We begin with a nanobody of 122 residues set against an SRPBCC family protein from Actinomycetes, or possibly one domain of it. Every structure and outcome here is computed, so each effect is a prediction of fit rather than a measurement.

The target: MEWTGQRYADGPTVALEAYVAAPPERVWDLVGDIHLMARISGELQTVAWLDGATGPAVGHRFAGHNEHQAIGRWSTTSYVVECERPYRFAWAVEDPETPVATWRFTVRPEGAGCVVEQWVRLGPAPSRLSQAIARMPDKEQQIVFVRMREFERGIAANLAAVKQLAEEPGPPDQAGPPDQADQAEQPDGAPAPSPASA

The starting nanobody: QVQLQESGGGSVQPGGSLTLSCAASGYTSIILTMGWFRQAPGKENEGVAAIKISDGSTTYADSVKGRFTISRDNAKDTVYLRMNSLKPEDTAIYYCASLTRLGPTGLRKRYWGQGTQVTVSS

This is the structural model for those sequences.
Amino acid sequence: MEWTGQRYADGPTVALEAYVAAPPERVWDLVGDIHLMARISGELQTVAWLDGATGPAVGHRFAGHNEHQAIGRWSTTSYVVECERPYRFAWAVEDPETPVATWRFTVRPEGAGCVVEQWVRLGPAPSRLSQAIARMPDKEQQIVFVRMREFERGIAANLAAVKQLAEEPGPPDQAGPPDQADQAEQPDGAPAPSPASA
Amino acid sequence: QVQLQESGGGSVQPGGSLTLSCAASGYTSIILTMGWFRQAPGKENEGVAAIKISDGSTTYADSVKGRFTISRDNAKDTVYLRMNSLKPEDTAIYYCASLTRLGPTGLRKRYWGQGTQVTVSS
């Protein structure tokens, strides 16, 4: 990530994309699985749907418990603000109208596969990063740059993992040991959602 | 890194024409696609036109098909957007964008120009 000199009030964003040799629906179902994405993330530790929700839909909420070496530990509530399988999945952190951050996956068909993008915008509402800035206001641009670079690295890891999982061939011809999970009934309903935030 | 410099914006009457240009500099060999996005006040940023560097193939938003043409000057690392039959709804800030390769893993990042204003009004 290149230095841009952005400040918090500039609404900094970062995005990466990757081609995935898999159907858009398969990729969307992976990125919408919040439990899977939490396992990938080094920052998001645990995640749970709230209010009896079991999957992604606009207006559904999820809790996240996060850990960062410099920020510490914190909890977030995230609000699903876009959900259009297989194309879009987005959530707003803490407040759907004035969030502390907004995260979005988009998936578009391309050739025999698709392109997945993850995007984040910081702010506009104050966050724990705003408290760090308040302690060192002459370091604001550096603090913002470091955080956005961390977001970019997290996005890169998420997309690499999604690509690998989505492009993995089906079960090999080899017979593995019988596994109850492989023979268990499929869960009904929408795929599980959504990775981390903050 | 890649830098993008836009030019050619301005004001025209409905039915008029403009040509935007975008010169790329820096590590231009990692550019996969160049194109144009636009943002009208209070609207989301939308893709307008793109050209793939490897084979010259183009894509257009439906709202501009038949009126806008994207082209590339291979010798100058420059793309052009020729905009004909301009309408008031084409009024926006137009951003040049490049899609660049990040290492061997297939990850890609979009870089943006500073934007140039196009105003279509009588």
């Amino acid at each position: 990530m290149e230095w841009t000199g952005q400040r918090y009030a500039d609404g900094p964003t970062v995005a990466l994309e990757a081609y995935v040799a898999a159907p858009p629906e398969r990729v969307w179902d992976l990125v919408g699985d919040i439990h899977l994405m939490a396992r990938i993330s080094g920052e998001l530790q645990t995640v749970a749907w709230l209010d009896g929700a079991t999957g992604p839909a606009v207006g559904h909420r999820f809790a996240g418990h996060n850990e960062h070496q410099a920020i510490g530990r914190w909890s977030t509530t995230s609000y699903v603000v876009e959900c259009e399988r297989p194309y879009r999945f987005a959530w707003a952190v803490e407040d759907p109208e004035t969030p502390v951050a907004t995260w979005r996956f988009t998936v578009r068909p391309e050739g025999a596969g698709c392109v997945v993008e993850q995007w984040v915008r910081l702010g506009p509402a104050p966050s724990r990063l705003s408290q760090a800035i308040a302690r060192m206001p002459d370091k604001e641009q550096q603090i913002v740059f470091v955080r956005m670079r961390e977001f970019e690295r997290g996005i890169a890891a998420n997309l690499a993992a999604v690509k690998q999982l989505a492009e993995e061939p089906g079960p090999p011809d080899q017979a593995g040991p019988p596994d109850q999970a492989d023979q268990a009934e499929q869960p009904d309903g929408a795929p599980a959602p959504s990775p981390a935030s903050a | 890194q890649v830098q993008l410099q836009e030019s050619g914006g301005g004001s025209v009457q409905p039915g008029g024409s403009l040509t935007l240009s975008c010169a790329a500099s820096g590590y231009t060999s990692i550019i996969l696609t160049m194109g144009w996005f636009r943002q009208a006040p209070g609207k989301e940023n939308e893709g307008v036109a793109a050209i793939k560097i490897s084979d010259g193939s183009t894509t257009y938003a439906d709202s501009v098909k038949g009126r806008f043409t994207i082209s590339r000057d291979n010798a100058k690392d420059t793309v052009y957007l020729r905009m004909n039959s301009l309408k008031p709804e084409d009024t926006a800030i137009y951003y040049c964008a490049s899609l660049t390769r990040l290492g061997p893993t297939g990850l890609r990042k979009r870089y943006w120009g500073q934007g140039t204003q196009v105003t279509v009004s009588s």

Numbering runs sequentially along each chain, without an antibody scheme. The nanobody sits mainly on its third binding loop, CDR3. Its Arg108 makes a backbone hydrogen bond to Glu17 on a target strand, while Leu99 and Arg110 meet the same glutamate. Leu102 rests on the target's Leu16, and Leu107 on the helical Ala156 and Leu159. Lys109, Tyr111 and the framework's Gln1 reach the target's Glu2.

Each mutant is made from the baseline, the best design so far, and compared with it. Replacements are always in the binder.

## Mutant 1: K109L and Y111R

Lys109 forms salt bridges with the target's Glu2 and Glu152 and lies against Leu16. Tyr111 packs against Glu2 and hydrogen-bonds to it. With both replaced, the modelled interface deteriorates sharply, and no reliable pose emerges. Leucine cannot form salt bridges, a plausible cost, but either replacement could be responsible.

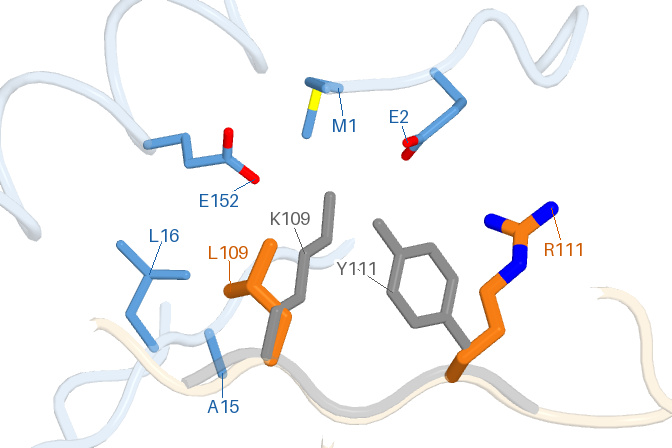
K109L and Y111R laid onto the baseline pose, with old side chains gray, new ones orange and target residues, including Glu2, Leu16 and Glu152, blue. Throughout, dashed lines are the polar contacts of just the one model drawn; a bond that most other predictions lack is treated as absent in the text.

## Mutant 2: G106N and K109R

Gly106 only grazes the target's Glu17, Ala18 and Tyr19, while Lys109 bridges the two glutamates. The modelled interface deteriorates greatly, leaving the nanobody's position uncertain. Arginine keeps the positive charge, so perhaps its broader tip fits poorly, or perhaps the loop needs its glycine.

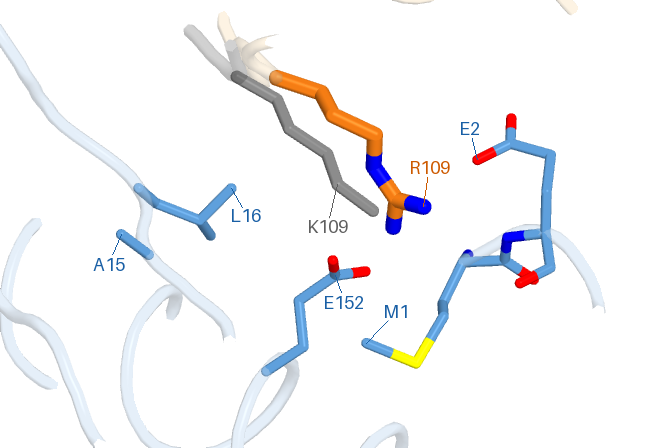
K109R laid onto the baseline pose, with the target's Glu2, Leu16 and Glu152.

## Mutant 3: G106S

Now Gly106, with its faint touch on the target strand, changes alone. The result is a large deterioration of the modelled interface, with no convincing pose. Glycine permits backbone angles that other residues resist, so I infer that serine, and perhaps asparagine before it, disturbs the loop's shape.

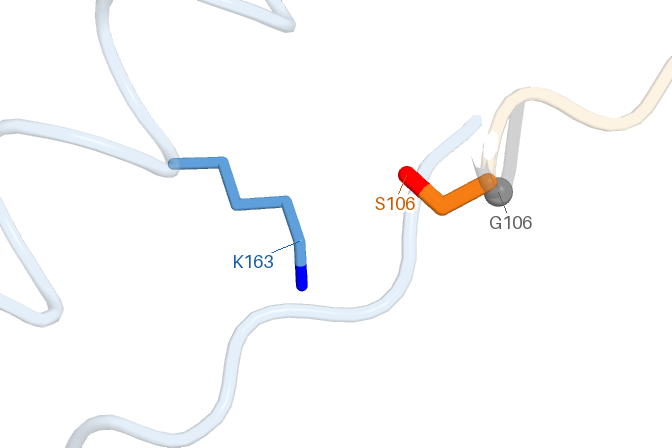
G106S, with the target's Lys163.

## Mutant 4: K52S and K109P

Lys52, in CDR2, has no consistent target contact, whereas Lys109 pairs with Glu2 and Glu152. The modelled interface deteriorates severely, and the complex does not settle. Proline removes a charge and constrains the backbone next to Arg108, which makes it the likelier cause.

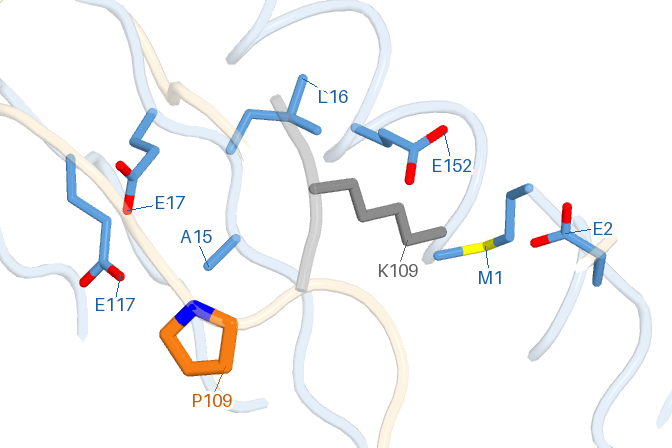
K109P laid onto the baseline pose, with the target's Glu2, Leu16, Glu17 and Glu152.

## Mutant 5: T100V and K109A

Thr100 makes no lasting contact with the target, and Lys109 again starts between its two acidic partners. Here the modelled interface deteriorates markedly, with no dependable placement. Alanine is too short and uncharged to do the lysine's job, although valine may also affect the loop.

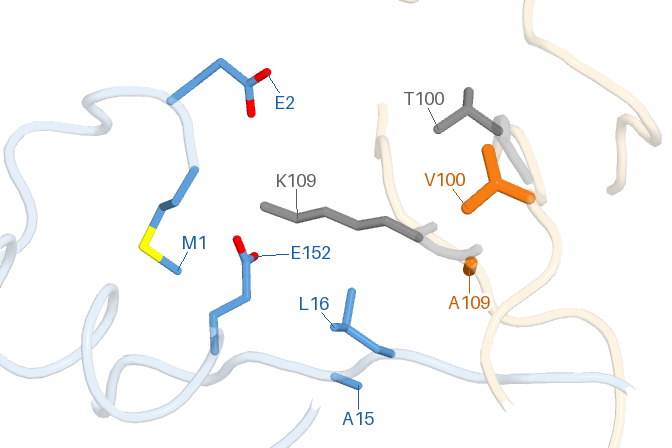
K109A and T100V laid onto the baseline pose, with the target's Glu2, Leu16 and Glu152.

## Mutant 6: T105Y and L107Y

Thr105 just brushes the target's Lys163, and Leu107 lies on Ala156 and Leu159. Introducing two tyrosines makes the modelled interface deteriorate heavily, and the pose becomes unreliable. The rings may be too bulky for this spot beside the helix, though we cannot separate their effects.

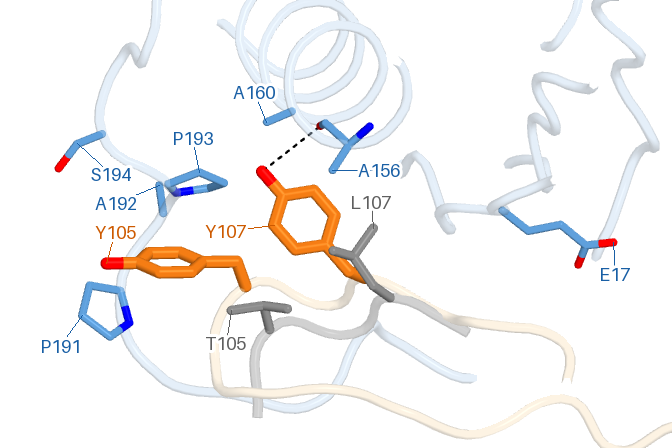
T105Y and L107Y, with the target's Glu17, Ala156 and Ala160.

## Mutant 7: S29A and K109P

Ser29, in CDR1, has no regular partner on the target, while Lys109 holds its salt bridges and touches Leu16. The modelled interface deteriorates drastically, without a clear pose. Proline has now given this result with two different companions, which strengthens the suspicion against it.

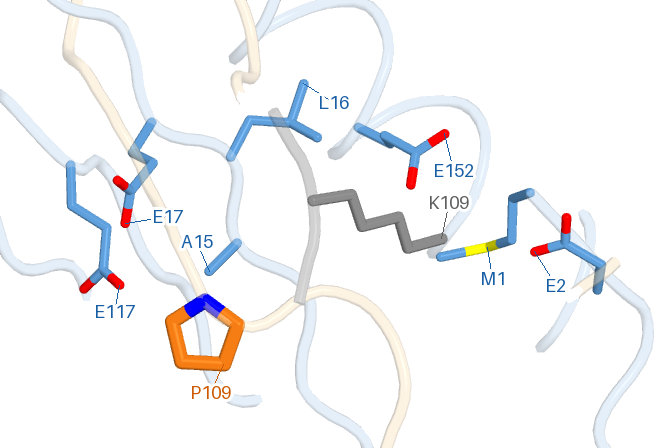
K109P laid onto the baseline pose, with the target's Glu2, Leu16, Glu17 and Glu152.

## Mutant 8: P104D

Pro104 lies within CDR3 but makes no consistent target contact. With aspartate in its place, the modelled interface improves, and we carry P104D into the baseline. Asp104 finds no stable partner either, so contacts do not explain the gain. Releasing proline's backbone constraint may help the loop settle.

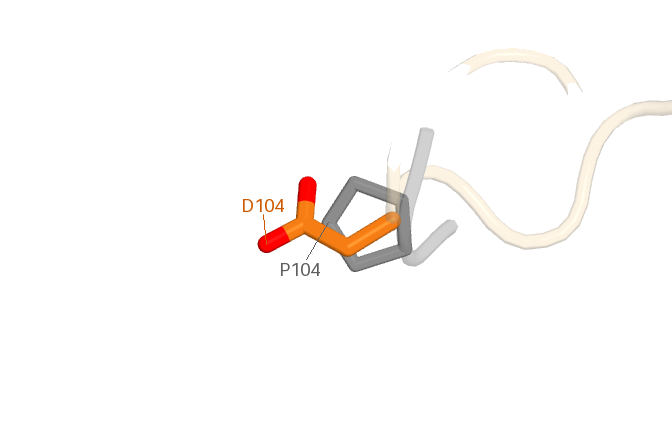
P104D, with no target residue near enough to be drawn.

## Mutant 9: R108H

The binder's Arg108 meets the target's Glu17 through a backbone hydrogen bond, packing and a salt bridge. It also sits near a like charge, the target's own Arg108. On this single replacement the modelled interface deteriorates steeply, and no credible pose remains. Histidine is shorter and mostly neutral, so it probably reproduces neither arginine's packing nor its charge pairing.

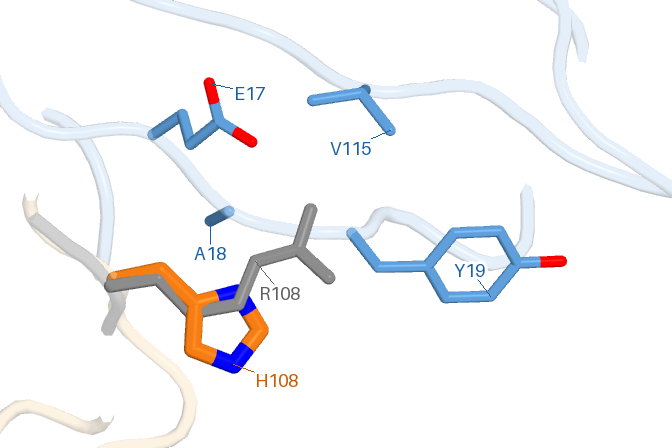
R108H, with the target's Glu17, Ala18, Tyr19 and Val115.

## Mutant 10: R108S and Y111R

The binder's Arg108 holds the target's Glu17, and Tyr111 hydrogen-bonds to Glu2. A major deterioration of the modelled interface follows, leaving the docking unresolved. Serine offers little surface to lay against the strand and no charge, though losing the tyrosine may contribute.

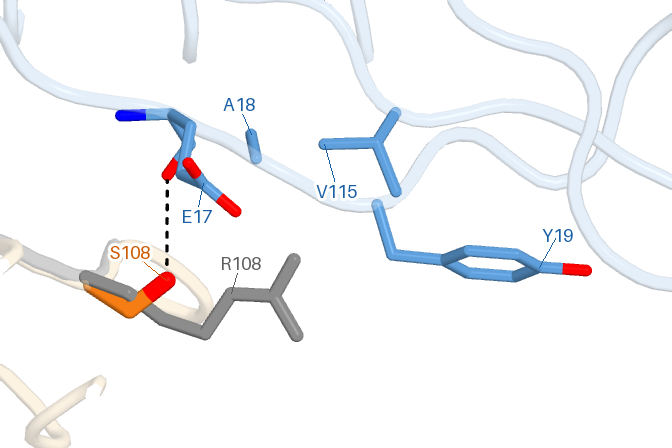
R108S, with the target's Glu17, Ala18, Tyr19 and Val115.

## Mutant 11: L99K and L107M

Leu99 rests against the target's Glu17, and Leu107 against Ala156 and Leu159. The modelled interface deteriorates by a wide margin, with no trustworthy pose. Lysine might seem suited to a glutamate, but it could crowd the two binder arginines already there. The longer, more flexible methionine may also fit less well.

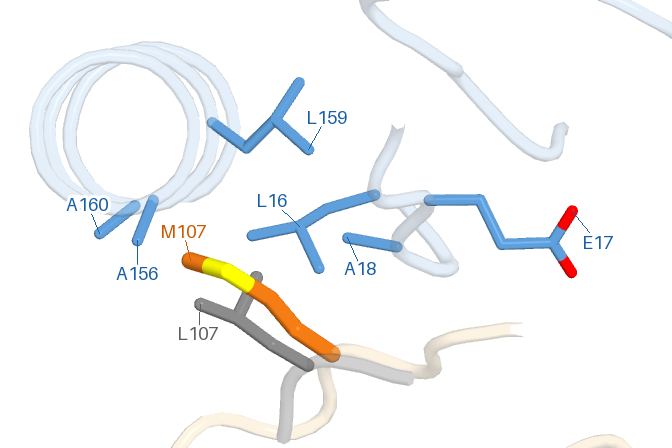
L107M, with the target's Leu16, Ala18, Ala156, Leu159 and Ala160.

## Mutant 12: G106S and R110L

Gly106 skims the target's Glu17 and Ala18. Arg110 forms a salt bridge with Glu17, close to the target's positive Arg108. For this pair the modelled interface deteriorates strongly, and the placement is uncertain. G106S alone did the same to the starting design, so we learn little about Arg110.

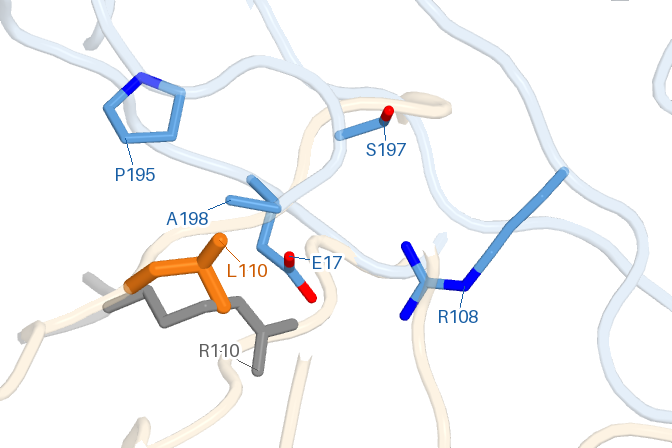
R110L laid onto the baseline pose, with the target's Glu17 and Arg108.

## Mutant 13: L99Y and Y111H

Leu99 touches the target's Glu17, while Tyr111 lies on Glu2 and hydrogen-bonds to it. We see the modelled interface deteriorate sharply, with no settled arrangement. Tyrosine may be too large at 99, or histidine too short at 111 to keep the bond.

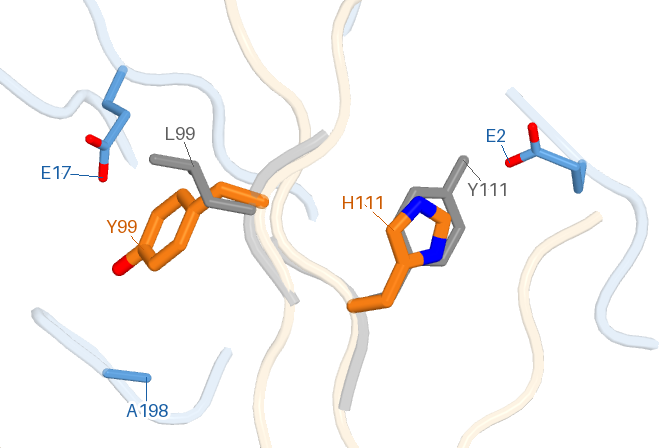
L99Y and Y111H laid onto the baseline pose, with the target's Glu2 and Glu17.

## Mutant 14: L102I and R108Y

Leu102 contacts the target's Leu16, and the binder's Arg108 grips Glu17. The modelled interface deteriorates greatly and yields no reliable pose. Tyrosine gives up the salt bridge, and isoleucine's branch near the backbone could alter the loop. Either may matter.

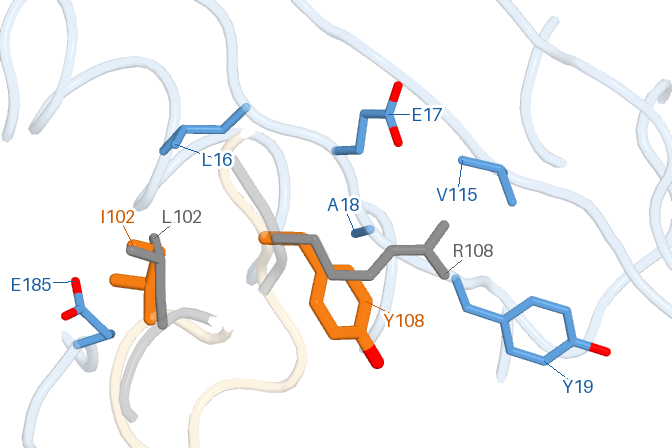
R108Y and L102I, with the target's Leu16, Glu17, Ala18 and Tyr19.

## Mutant 15: R108F and Y111R

We again replace the binder's Arg108, on Glu17, together with Tyr111, on Glu2. The modelled interface deteriorates, though less than with R108S and Y111R, and the nanobody adopts a shifted pose.

Phe108 keeps the backbone hydrogen bond and packs on the target's Glu17 and Ala18. Arg111 forms a salt bridge with Glu2, and Leu107 gains contact with Ala18. However, Leu99 leaves Glu17, and Lys109 loses its bridge to Glu2.

Only position 108 differs from mutant 10, so phenylalanine serves better than serine here, probably through packing. The salt bridge at 108 is thus not essential for a pose, yet the histidine and tyrosine mutants suggest that a ring alone is no guarantee.

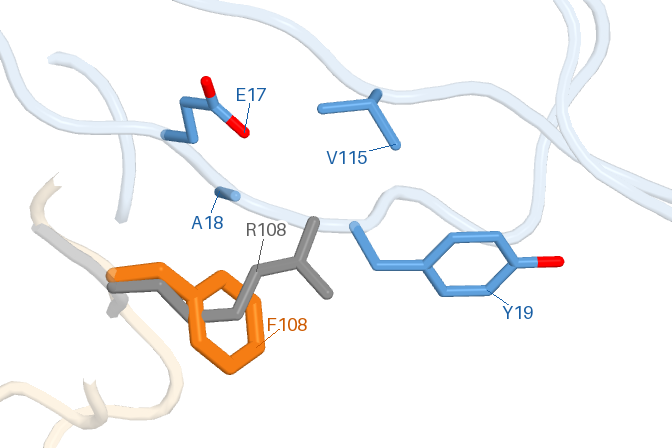
R108F, with the target's Glu17, Ala18, Tyr19 and Val115.

## Mutant 16: K52S and L102Y

Lys52 has no persistent target contact, and Leu102 rests on Leu16. The modelled interface improves, so both replacements join P104D in the baseline.

The pose shifts, and Leu107 picks up the target's Ala18. Tyr102 keeps the contact with Leu16, and also packs against Glu152 and hydrogen-bonds to it. A nonpolar ring with a polar tip seems well suited to a leucine beside a glutamate. Ser52 remains without a partner, so tyrosine is the likelier contributor, though it is not tested alone.

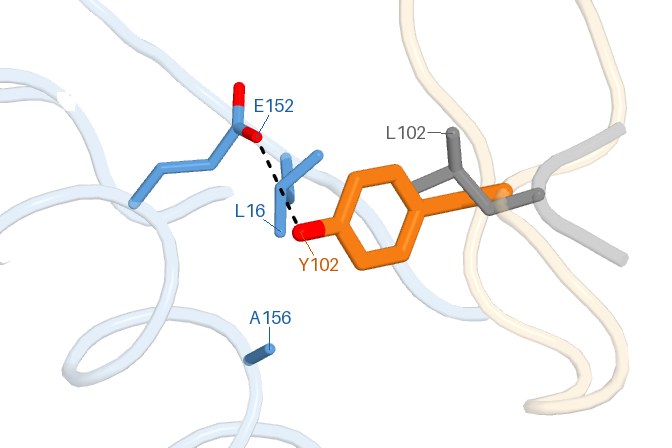
L102Y, with the target's Leu16, Glu152 and Ala156.

## Mutant 17: L107K and R108I

Leu107 now lies on the target's Ala18 and Ala156, and the binder's Arg108 still holds Glu17. This time the modelled interface deteriorates severely, and the pose is left in doubt. The pair probably puts a charge on a nonpolar patch while removing one from beside a glutamate.

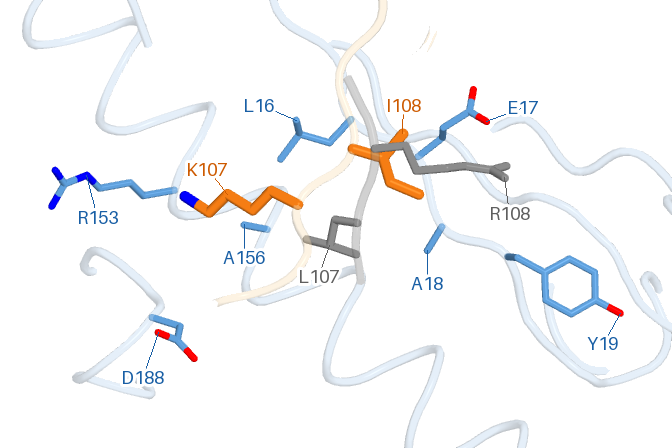
R108I and L107K laid onto the baseline pose, with the target's Leu16, Glu17, Ala18 and Ala156.

## Mutant 18: I30V and L107V

Ile30, in CDR1, makes no sustained target contact, while Leu107 touches Ala18 and Ala156. With two valines the modelled interface improves, and both are kept.

Val107 packs on the target's Leu16, Ala156, Leu159 and Ala160. Tyr102 gains Ala156, and Thr105 gains Ala160. A compact side chain may let the loop lie closer to the helix, consistent with the poorer mutants carrying tyrosine, methionine or lysine here. Val30 has no regular contact, but an indirect contribution remains possible.

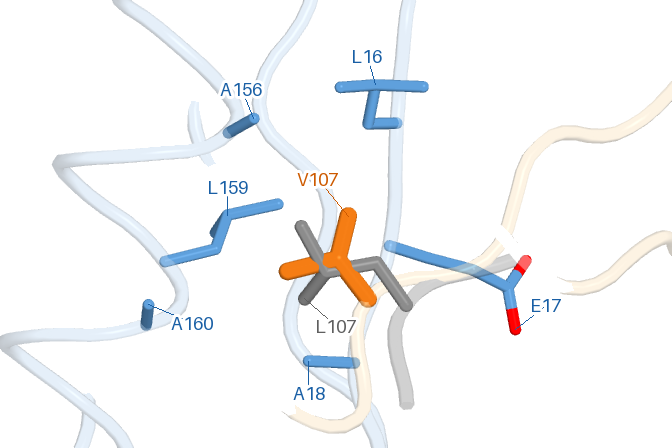
L107V, with the target's Leu16, Ala156, Leu159 and Ala160.

## What this target wants

Mutant 18 is the best design overall, carrying I30V, K52S, L102Y, P104D and L107V. Its predicted interface is confidently placed and far better than the starting one.

The final nanobody: QVQLQESGGGSVQPGGSLTLSCAASGYTSVILTMGWFRQAPGKENEGVAAISISDGSTTYADSVKGRFTISRDNAKDTVYLRMNSLKPEDTAIYYCASLTRYGDTGVRKRYWGQGTQVTVSS

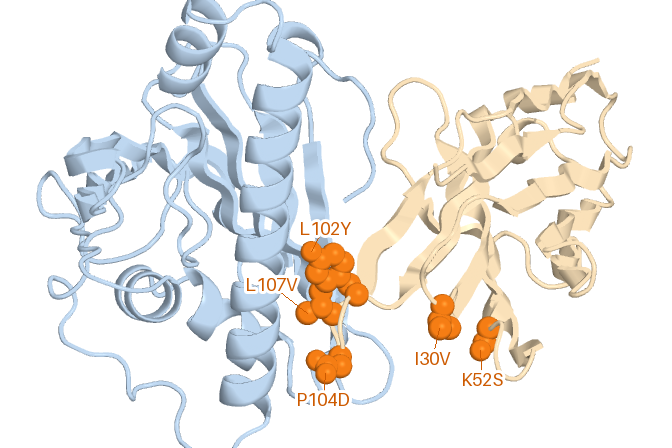
The whole final complex, target pale blue and binder pale orange, with side chains that differ from the start as orange spheres.

The predictions favor a CDR3 that pairs with the target's strand at Glu17 and covers the nonpolar patch between Leu16 and the helix. On that patch they favor a compact hydrophobic residue, valine, at binder position 107, and a tyrosine at 102 that also reaches Glu152. Aspartate is preferred to proline at 104, despite having no steady contact.

The target's glutamates call for positive or hydrogen-bonding partners. The binder's Arg108 and Arg110 serve Glu17, with Leu99 packed alongside. Lys109 spans Glu2 and Glu152, and Tyr111 bonds to Glu2, which the framework's Val2 also touches.

The clearest things to avoid, supported by single replacements, are serine for Gly106 and histidine for Arg108. Paired replacements argue, less firmly, against other changes at 108, against altering Leu99, Lys109 or Tyr111, and against bulk or charge at 107.